Mutating a minibinder against a Flavobacterium PrcB family protein

The target is a protease complex subunit PrcB family protein from Flavobacterium.

Target sequence: MKKHTLFFCMMIVLLSCSNDTNNTITANTNEPILIVKGILNYNTVFGQENMVIATNTEWQALIASMQSINENVIDDFTETTIDFEAYMVIAVFDIKNSTTSIDITSVTENDNNIVISVDNLNIGITQDVAHPYHIIKIRKSSKPIVFE

Starting binder: MDLAEKILAFLIEIQKYANKSENPDLKKEMRKSLSPAFPLLRKLLRLKKEKAESDDDDDDDDISEEIEKVLEELLPVIKKIVEIFKKILASDSN

Backbone model:
């Protein structure tokens, strides 16, 4: 009785590990990690732009550009040092009337690409121009990045 | 370190210093002078990457011409940044 129970539990664990290890590659979902989300002050520097940043030089250029508009924007960042051997940065910027956010709504890693879904989930009631942004990191990949 | 990276590092150090200034008018003037430089630098970084990846002599010449145009636009912007930086340094000395 006890020997069969232990053997049965061990077989279940082994079968689960075997099958889930092969199917745990489906956890190849590239989970987005938030760096910062917000709104830039009025400017003529940022319009609508979708960015893939794979180097520290590009990352520092983006941070410096944002700081030239919002002096204290770095205080909102969850991190400013990125390991570009393990990660890459996705940044989306928009310019629209009556829009208070730009949102990366999903990151989907497929066999041949990574799809970044972008939308405006929060619409303001004013006619003022807004410059929303959303910056995440994802695991580094050589796959093409597609924005939709 | 190539030229685009050297200019970027220089402007980043200027921005760090200027952001510590106690003169709000000079800080604002500096931010306004820095902001047009960064799109030009981002474009320059992209063009240099494209040039490094080019195998065609005609494309390489076109990319080099665009790099020169960006550098020509960037020069007066950098001169203005340096002028404002000198004002900030003078303000700190007094």
């Amino acid at each position: 009785m006890k020997k069969h129970t232990l053997f049965f539990c061990m077989m279940i664990v082994l079968l689960s590990c075997s099958n889930d290890t092969n199917n745990t590659i489906t956890a190849n979902t590239n989970e987005p990690i938030l760096i910062v989300k917000g709104i830039l002050n009025y400017n003529t520097v940022f319009g609508q732009e979708n960015m893939v940043i794979a180097t520290n030089t590009e990352w520092q250029a983006l941070i410096a550009s944002m700081q030239s508009i919002n002096e204290n924007v770095i205080d909102d960042f969850t991190e400013t040092t990125i390991d570009f051997e393990a990660y890459m940065v996705i940044a989306v910027f928009d310019i629209k009337n009556s829009t208070t956010s730009i949102d990366i709504t999903s990151v989907t890693e497929n066999d041949n690409n990574i799809v970044i879904s972008v939308d405006n989930l929060n619409i303001g009631i004013t006619q003022d121009v807004a410059h929303p942004y959303h910056i995440i990191k994802i695991r580094k990949s050589s796959k093409p990045i597609v924005f939709e | 370190m190539d030229l685009a990276e050297k200019i970027l590092a220089f402007l980043i150090e200027i921005q760090k210093y200027a952001n510590k200034s106690e003169n709000p008018d000079l800080k604002k003037e500096m931010r306004k002078s820095l902001s047009p430089a960064f799109p030009l630098l981002r474009k320059l970084l992209r063009l240099k990457k494209e040039k490094a990846e080019s195998d065609d002599d005609d494309d390489d010449d076109d990319i080099s011409e665009e790099i020169e145009k960006v550098l020509e636009e960037l020069l007066p912007v950098i001169k203005k940044i340096v002028e404002i930086f000198k004002k900030i340094l003078a303000s700190d000395s007094n």

Every structure and outcome here is computed, not measured in an assay.

The L34W/P39T variant is set against the starting design, and its predicted binding is far weaker. Both positions lie on the binder's second helix. Trp34 rests against the target's Ser68, which leucine only grazed, while Thr39 nearly loses the contact that proline made with Val45 in a target loop. The bulky tryptophan or the lost proline contact could be responsible.

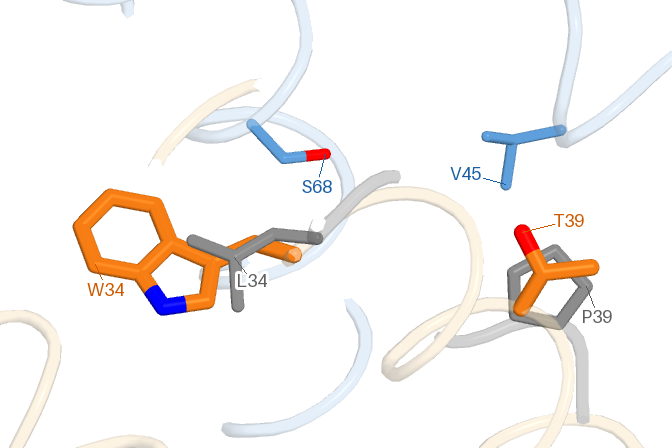
L34W/P39T near the target's Val45 and Ser68, with old side chains in gray, new ones in orange and target residues in blue. These views use one predicted model apiece and draw its polar contacts as dashes; a bond that most other predictions lack is treated as absent in the text.

For I12A, predicted binding worsens sharply. Ile12, on the binder's first helix, lies against Gln60 and Ala64 of a target helix. With alanine there, the model cannot place the binder reliably. A methyl group is probably too short to fill the space opposite another small residue like Ala64.

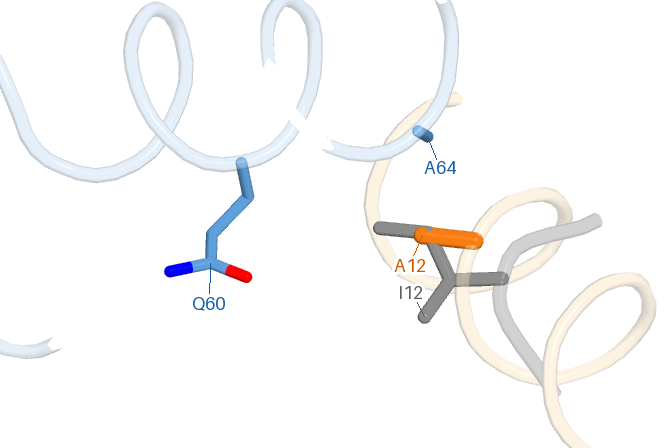
I12A beside the target's Gln60 and Ala64.

In this model, R31T/L34N appears to leave the binder much worse at binding. Arg31, on the second helix, touches the target's Ser68 and forms a salt bridge with Glu71, in the loop beyond the target helix. Threonine has neither that reach nor the charge, and asparagine makes position 34 polar. No dependable complex emerges, and the two effects cannot be separated.

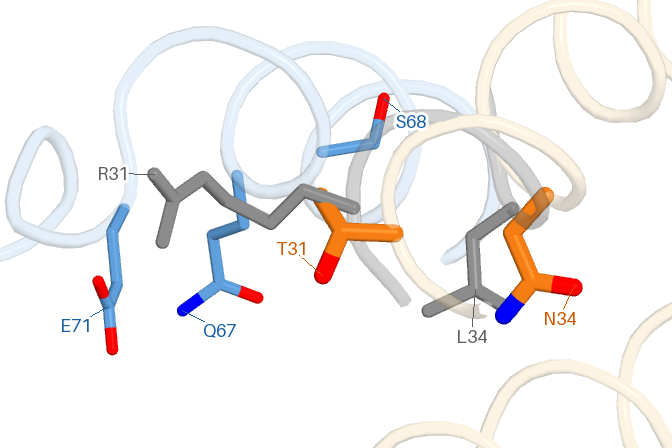
R31T/L34N with the target's Gln67, Ser68 and Glu71.

Next to the running best, still the starting design, F38N is predicted to bind far less well. Phe38, midway along the binder's second helix, covers the target's Ala64, Ser65 and Ser68. These small side chains leave room for a broad ring to settle against the helix. Asparagine probably cannot cover the same surface, and the binder's placement becomes uncertain.

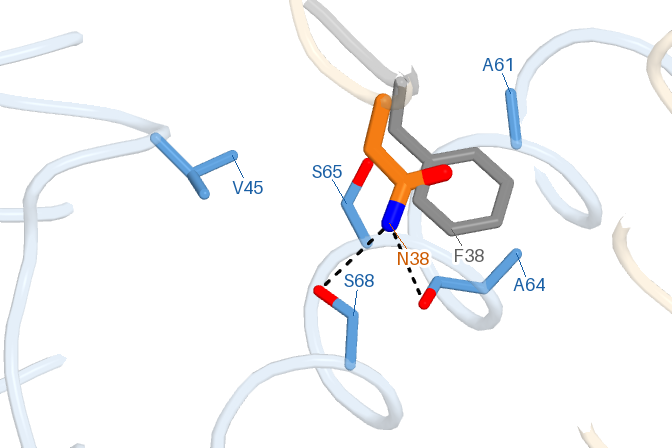
F38N among the target's Val45, Ala61, Ala64, Ser65 and Ser68.

With E5H/I12V, modelled binding falls steeply. On the binder's first helix, histidine replaces a glutamate that leans on the target's Thr57, and valine shortens the side chain facing Gln60 and Ala64. The model finds no convincing arrangement. This fits a need for isoleucine's full length, although His5 may contribute.

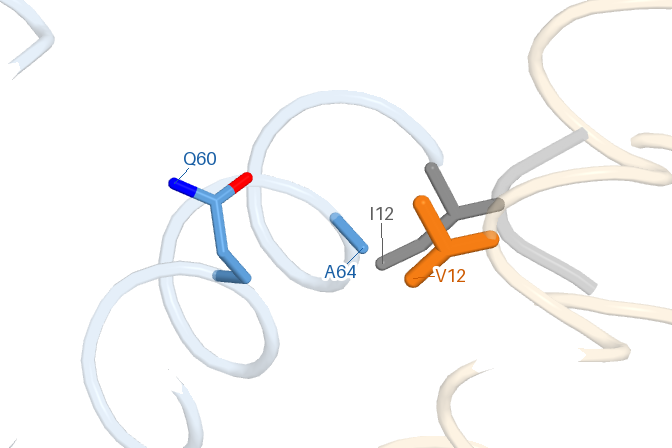
I12V, from the E5H/I12V variant, near the target's Gln60 and Ala64.

E5V/R31Q appears to make the binder much poorer in the model. Val5 hardly reaches the target's Thr57, while Gln31 only skims Ser68 and Glu71 and, being neutral, cannot keep the salt bridge. Losing that charge pair is a plausible cause, as it was with threonine, but again a second mutation clouds the picture.

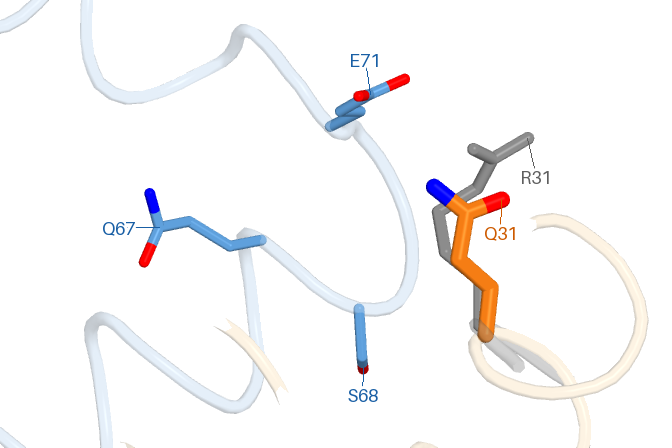
R31Q, from the E5V/R31Q variant, with the target's Gln67, Ser68 and Glu71.

The K49R variant is compared with the running best, and its predicted binding is stronger. Lys49, toward the end of the binder's second helix, has no lasting contact with the target, whereas arginine forms a salt bridge with Glu58. The charge is unchanged, so the gain probably comes from arginine's longer reach and its broad guanidinium group, which pairs well with a carboxylate.

Contacts also appear elsewhere. The binder's Asn19 meets Glu71, its Arg31 hydrogen bonds to the backbone of Ile69, and its Pro39 touches Ser65. K49R is carried forward.

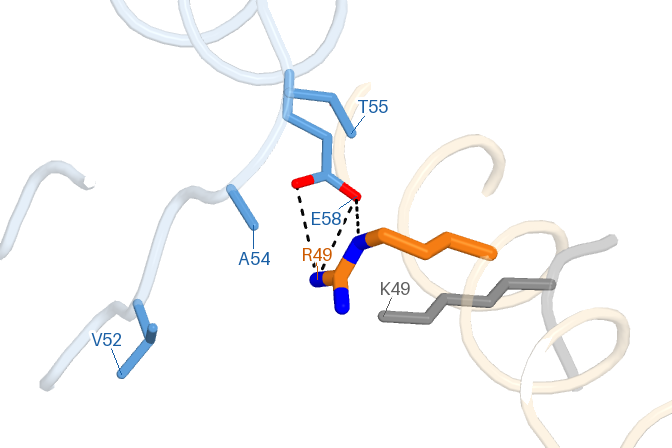
K49R with the target's Val52, Ala54, Thr55 and Glu58.

For R42Y/R46E, the prediction is a large loss of binding. The binder's Arg42 forms a salt bridge with Glu49 on a target strand and lies against Met51, Ala61 and Leu62. One turn along, Arg46 has a backbone hydrogen bond with the target's Glu58. Tyrosine gives up the charge pair, and glutamate brings negative charge toward an acidic patch. Either could explain why the model no longer settles on a complex.

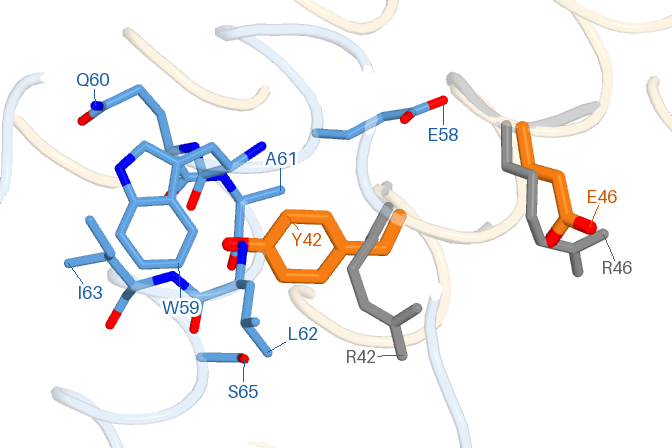
R42Y/R46E laid onto the earlier design's pose, with target residues including Glu58, Ala61, Leu62 and Ser65.

In the model, L8A/I12H leaves the binder far less able to bind. Leu8 sits against the target's Thr57 and Ala61, and Ile12 against Ala64, forming a nonpolar strip along the binder's first helix. Alanine shrinks one part of the strip and histidine puts a polar ring in the other. No reliable placement remains, perhaps because the strip no longer fits the target helix.

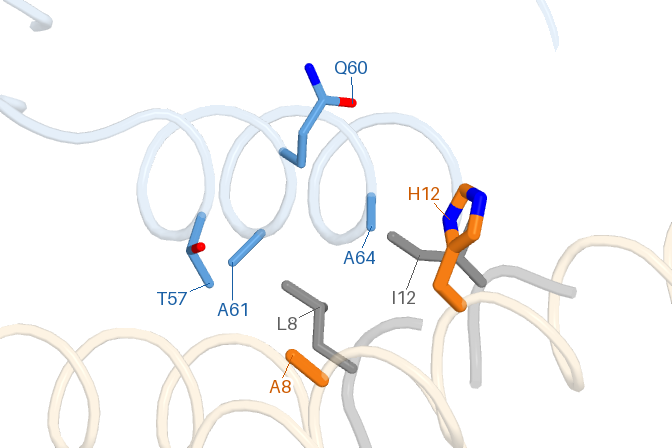
L8A/I12H facing the target's Thr57, Gln60, Ala61 and Ala64.

Set against the running best, R46Q/K87E is predicted to bind better. Gln46 only brushes the target's Glu58, without the backbone hydrogen bond seen with arginine. Position 87, on the binder's third helix, makes no steady target contact as either lysine or glutamate. The contacts do not explain the gain, and neither mutation can be credited alone. Both join K49R in the running best.

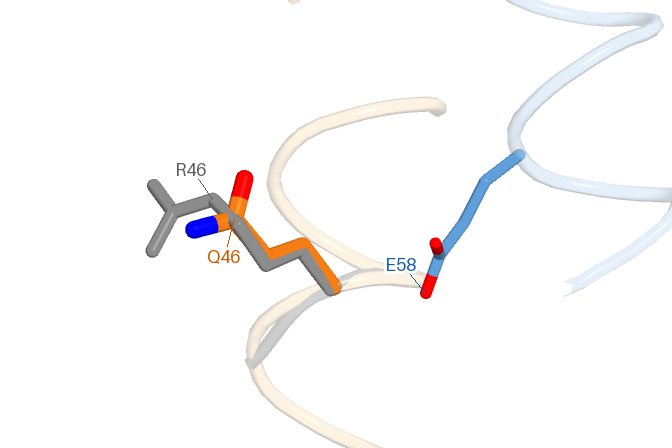
R46Q, from the R46Q/K87E variant, beside the target's Glu58, with the old binder laid onto the new pose.

With A18S, computed binding worsens. Neither alanine nor serine at this first-helix position holds a contact with the target, so the interface offers no direct explanation. Serine is more polar and less favorable in helices, so it may unsettle the binder itself.

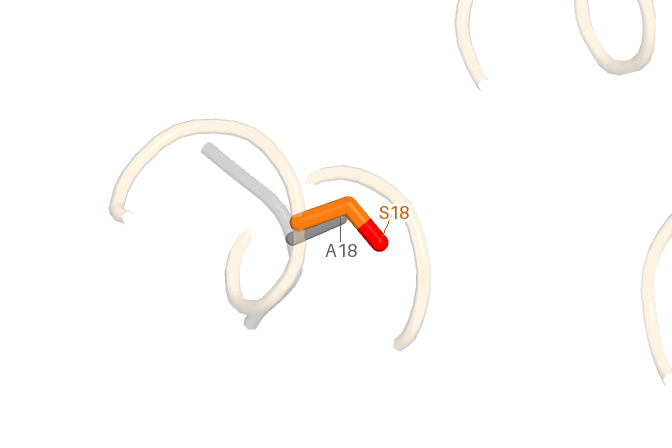
A18S, with no target residue close enough to be drawn.

Q15M/M30Q appears to leave the binder much worse off in predicted binding. On the first helix, Gln15 touches the target's Ser68, and methionine extends that contact to Ala64 and Gln67. Position 30, on the second helix, has no stable target contact before or after.

The rest of the interface shifts. The binder's Glu5 gains a hydrogen bond to Thr57 and its Leu8 reaches Gln60, but its Pro39 leaves Ser65. Arg31 moves its hydrogen bond from the backbone of the target's Ile69 to that of Gln67 and loses the Glu71 salt bridge. The new contacts apparently do not offset these losses, though either mutation could be driving the shift.

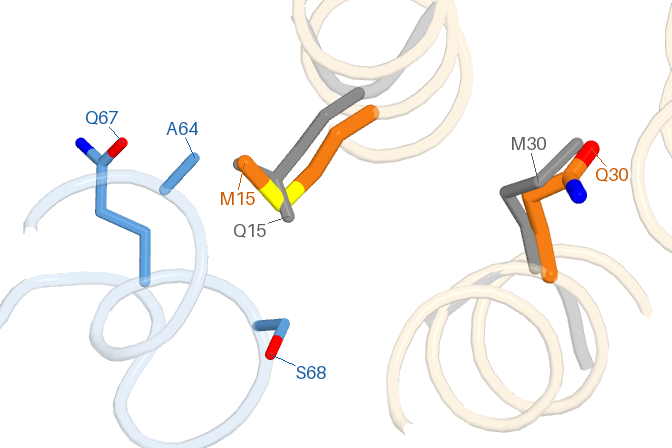
Q15M/M30Q with the target's Ala64, Gln67 and Ser68.

The F38I variant is weighed against the running best, and its predicted binding is far inferior. Phe38 lies over the target's Ala64 and Ser65, and with isoleucine the binder's position becomes unclear. Since both a polar and a nonpolar replacement fare badly, hydrophobicity alone seems insufficient. The ring's size and flat shape probably matter.

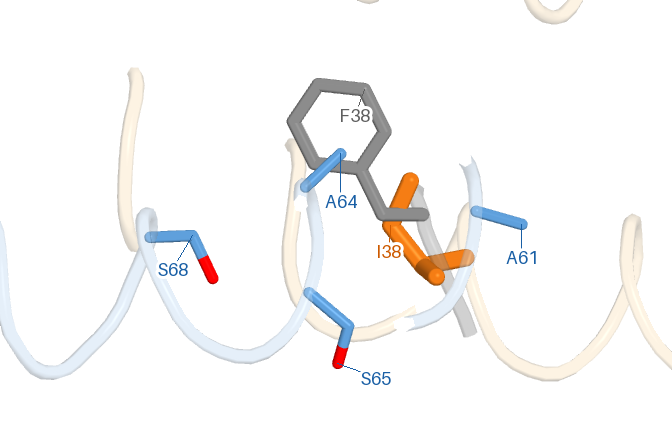
F38I beside the target's Ala61, Ala64, Ser65 and Ser68.

For I12S, modelled binding drops heavily. Serine scarcely reaches the target's Ala64, where isoleucine sat snugly. On the second helix, the binder's Pro39 also loses Ser65, and its Arg49 loses a contact with Ala54. Together with I12A, this suggests that a sizable nonpolar side chain here helps seat the whole binder.

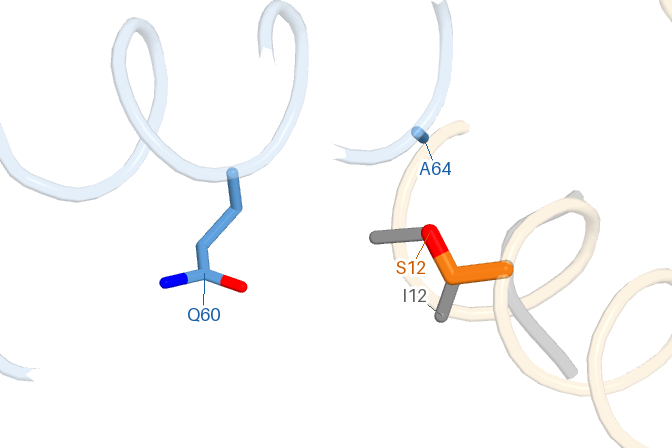
I12S near the target's Gln60 and Ala64.

In this model, E29Q/L74V appears to leave the binder about as good at binding as before. Position 29 on the second helix and position 74 on the third make no sustained target contact in either form, which may be why the pair is tolerated. The running best stays as it is.

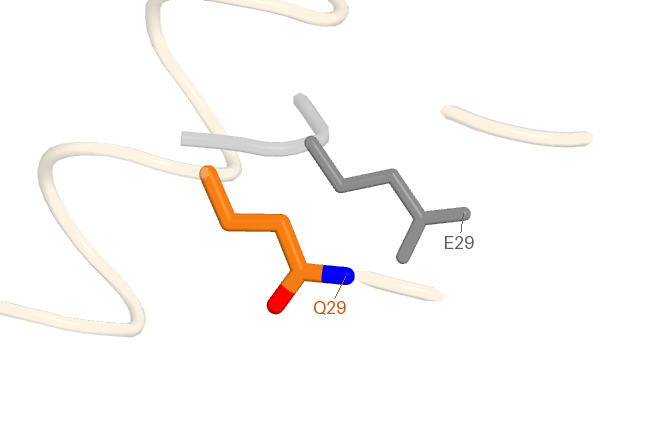
E29Q, from the E29Q/L74V variant, with no target residue close enough to be drawn.

The best design overall is R46Q/K49R/K87E, which is predicted to bind far better than the starting design, with a confidently modelled interface.

Final binder: MDLAEKILAFLIEIQKYANKSENPDLKKEMRKSLSPAFPLLRKLLQLKREKAESDDDDDDDDISEEIEKVLEELLPVIKKIVEIFKEILASDSN

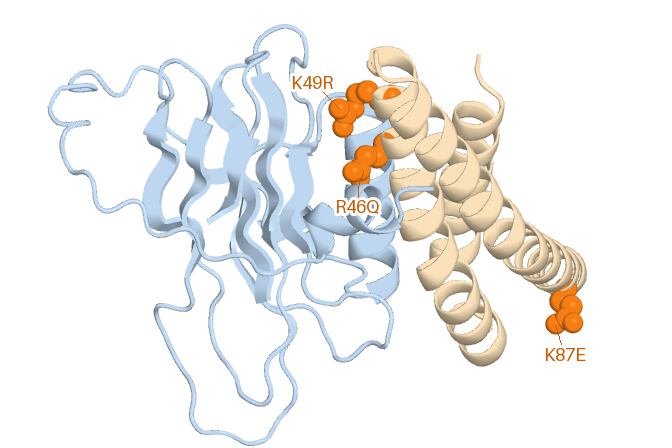
The whole final complex, with the target in pale blue, the binder in pale orange and the side chains that differ from the start as orange spheres.

The predictions favor a binder that covers the small side chains of the target helix with large nonpolar ones. The clearest needs are isoleucine at binder position 12, against Ala64, and phenylalanine at 38, over Ala64 and Ser65. Leu8 and Leu45 extend this surface toward the target's Thr57, and Pro39 meets Val45 and Ser65, though none of these three was tested alone.

Around that center, the predictions favor arginines that reach the target's glutamates: Arg31 to Glu71, supported by Lys27, Arg42 to Glu49, and Arg49 to Glu58. Only Arg49 has its benefit isolated, and it shows that keeping the charge while changing the side chain can matter. Gln46 and Glu87 are favored as a pair, for reasons that remain unclear.

The changes to avoid are small or polar residues at 12, loss of the ring at 38, serine at 18 and, more tentatively, anything that breaks the arginine salt bridges. Extra contact at one position, as with Trp34 or Met15, is no guarantee of better predicted binding.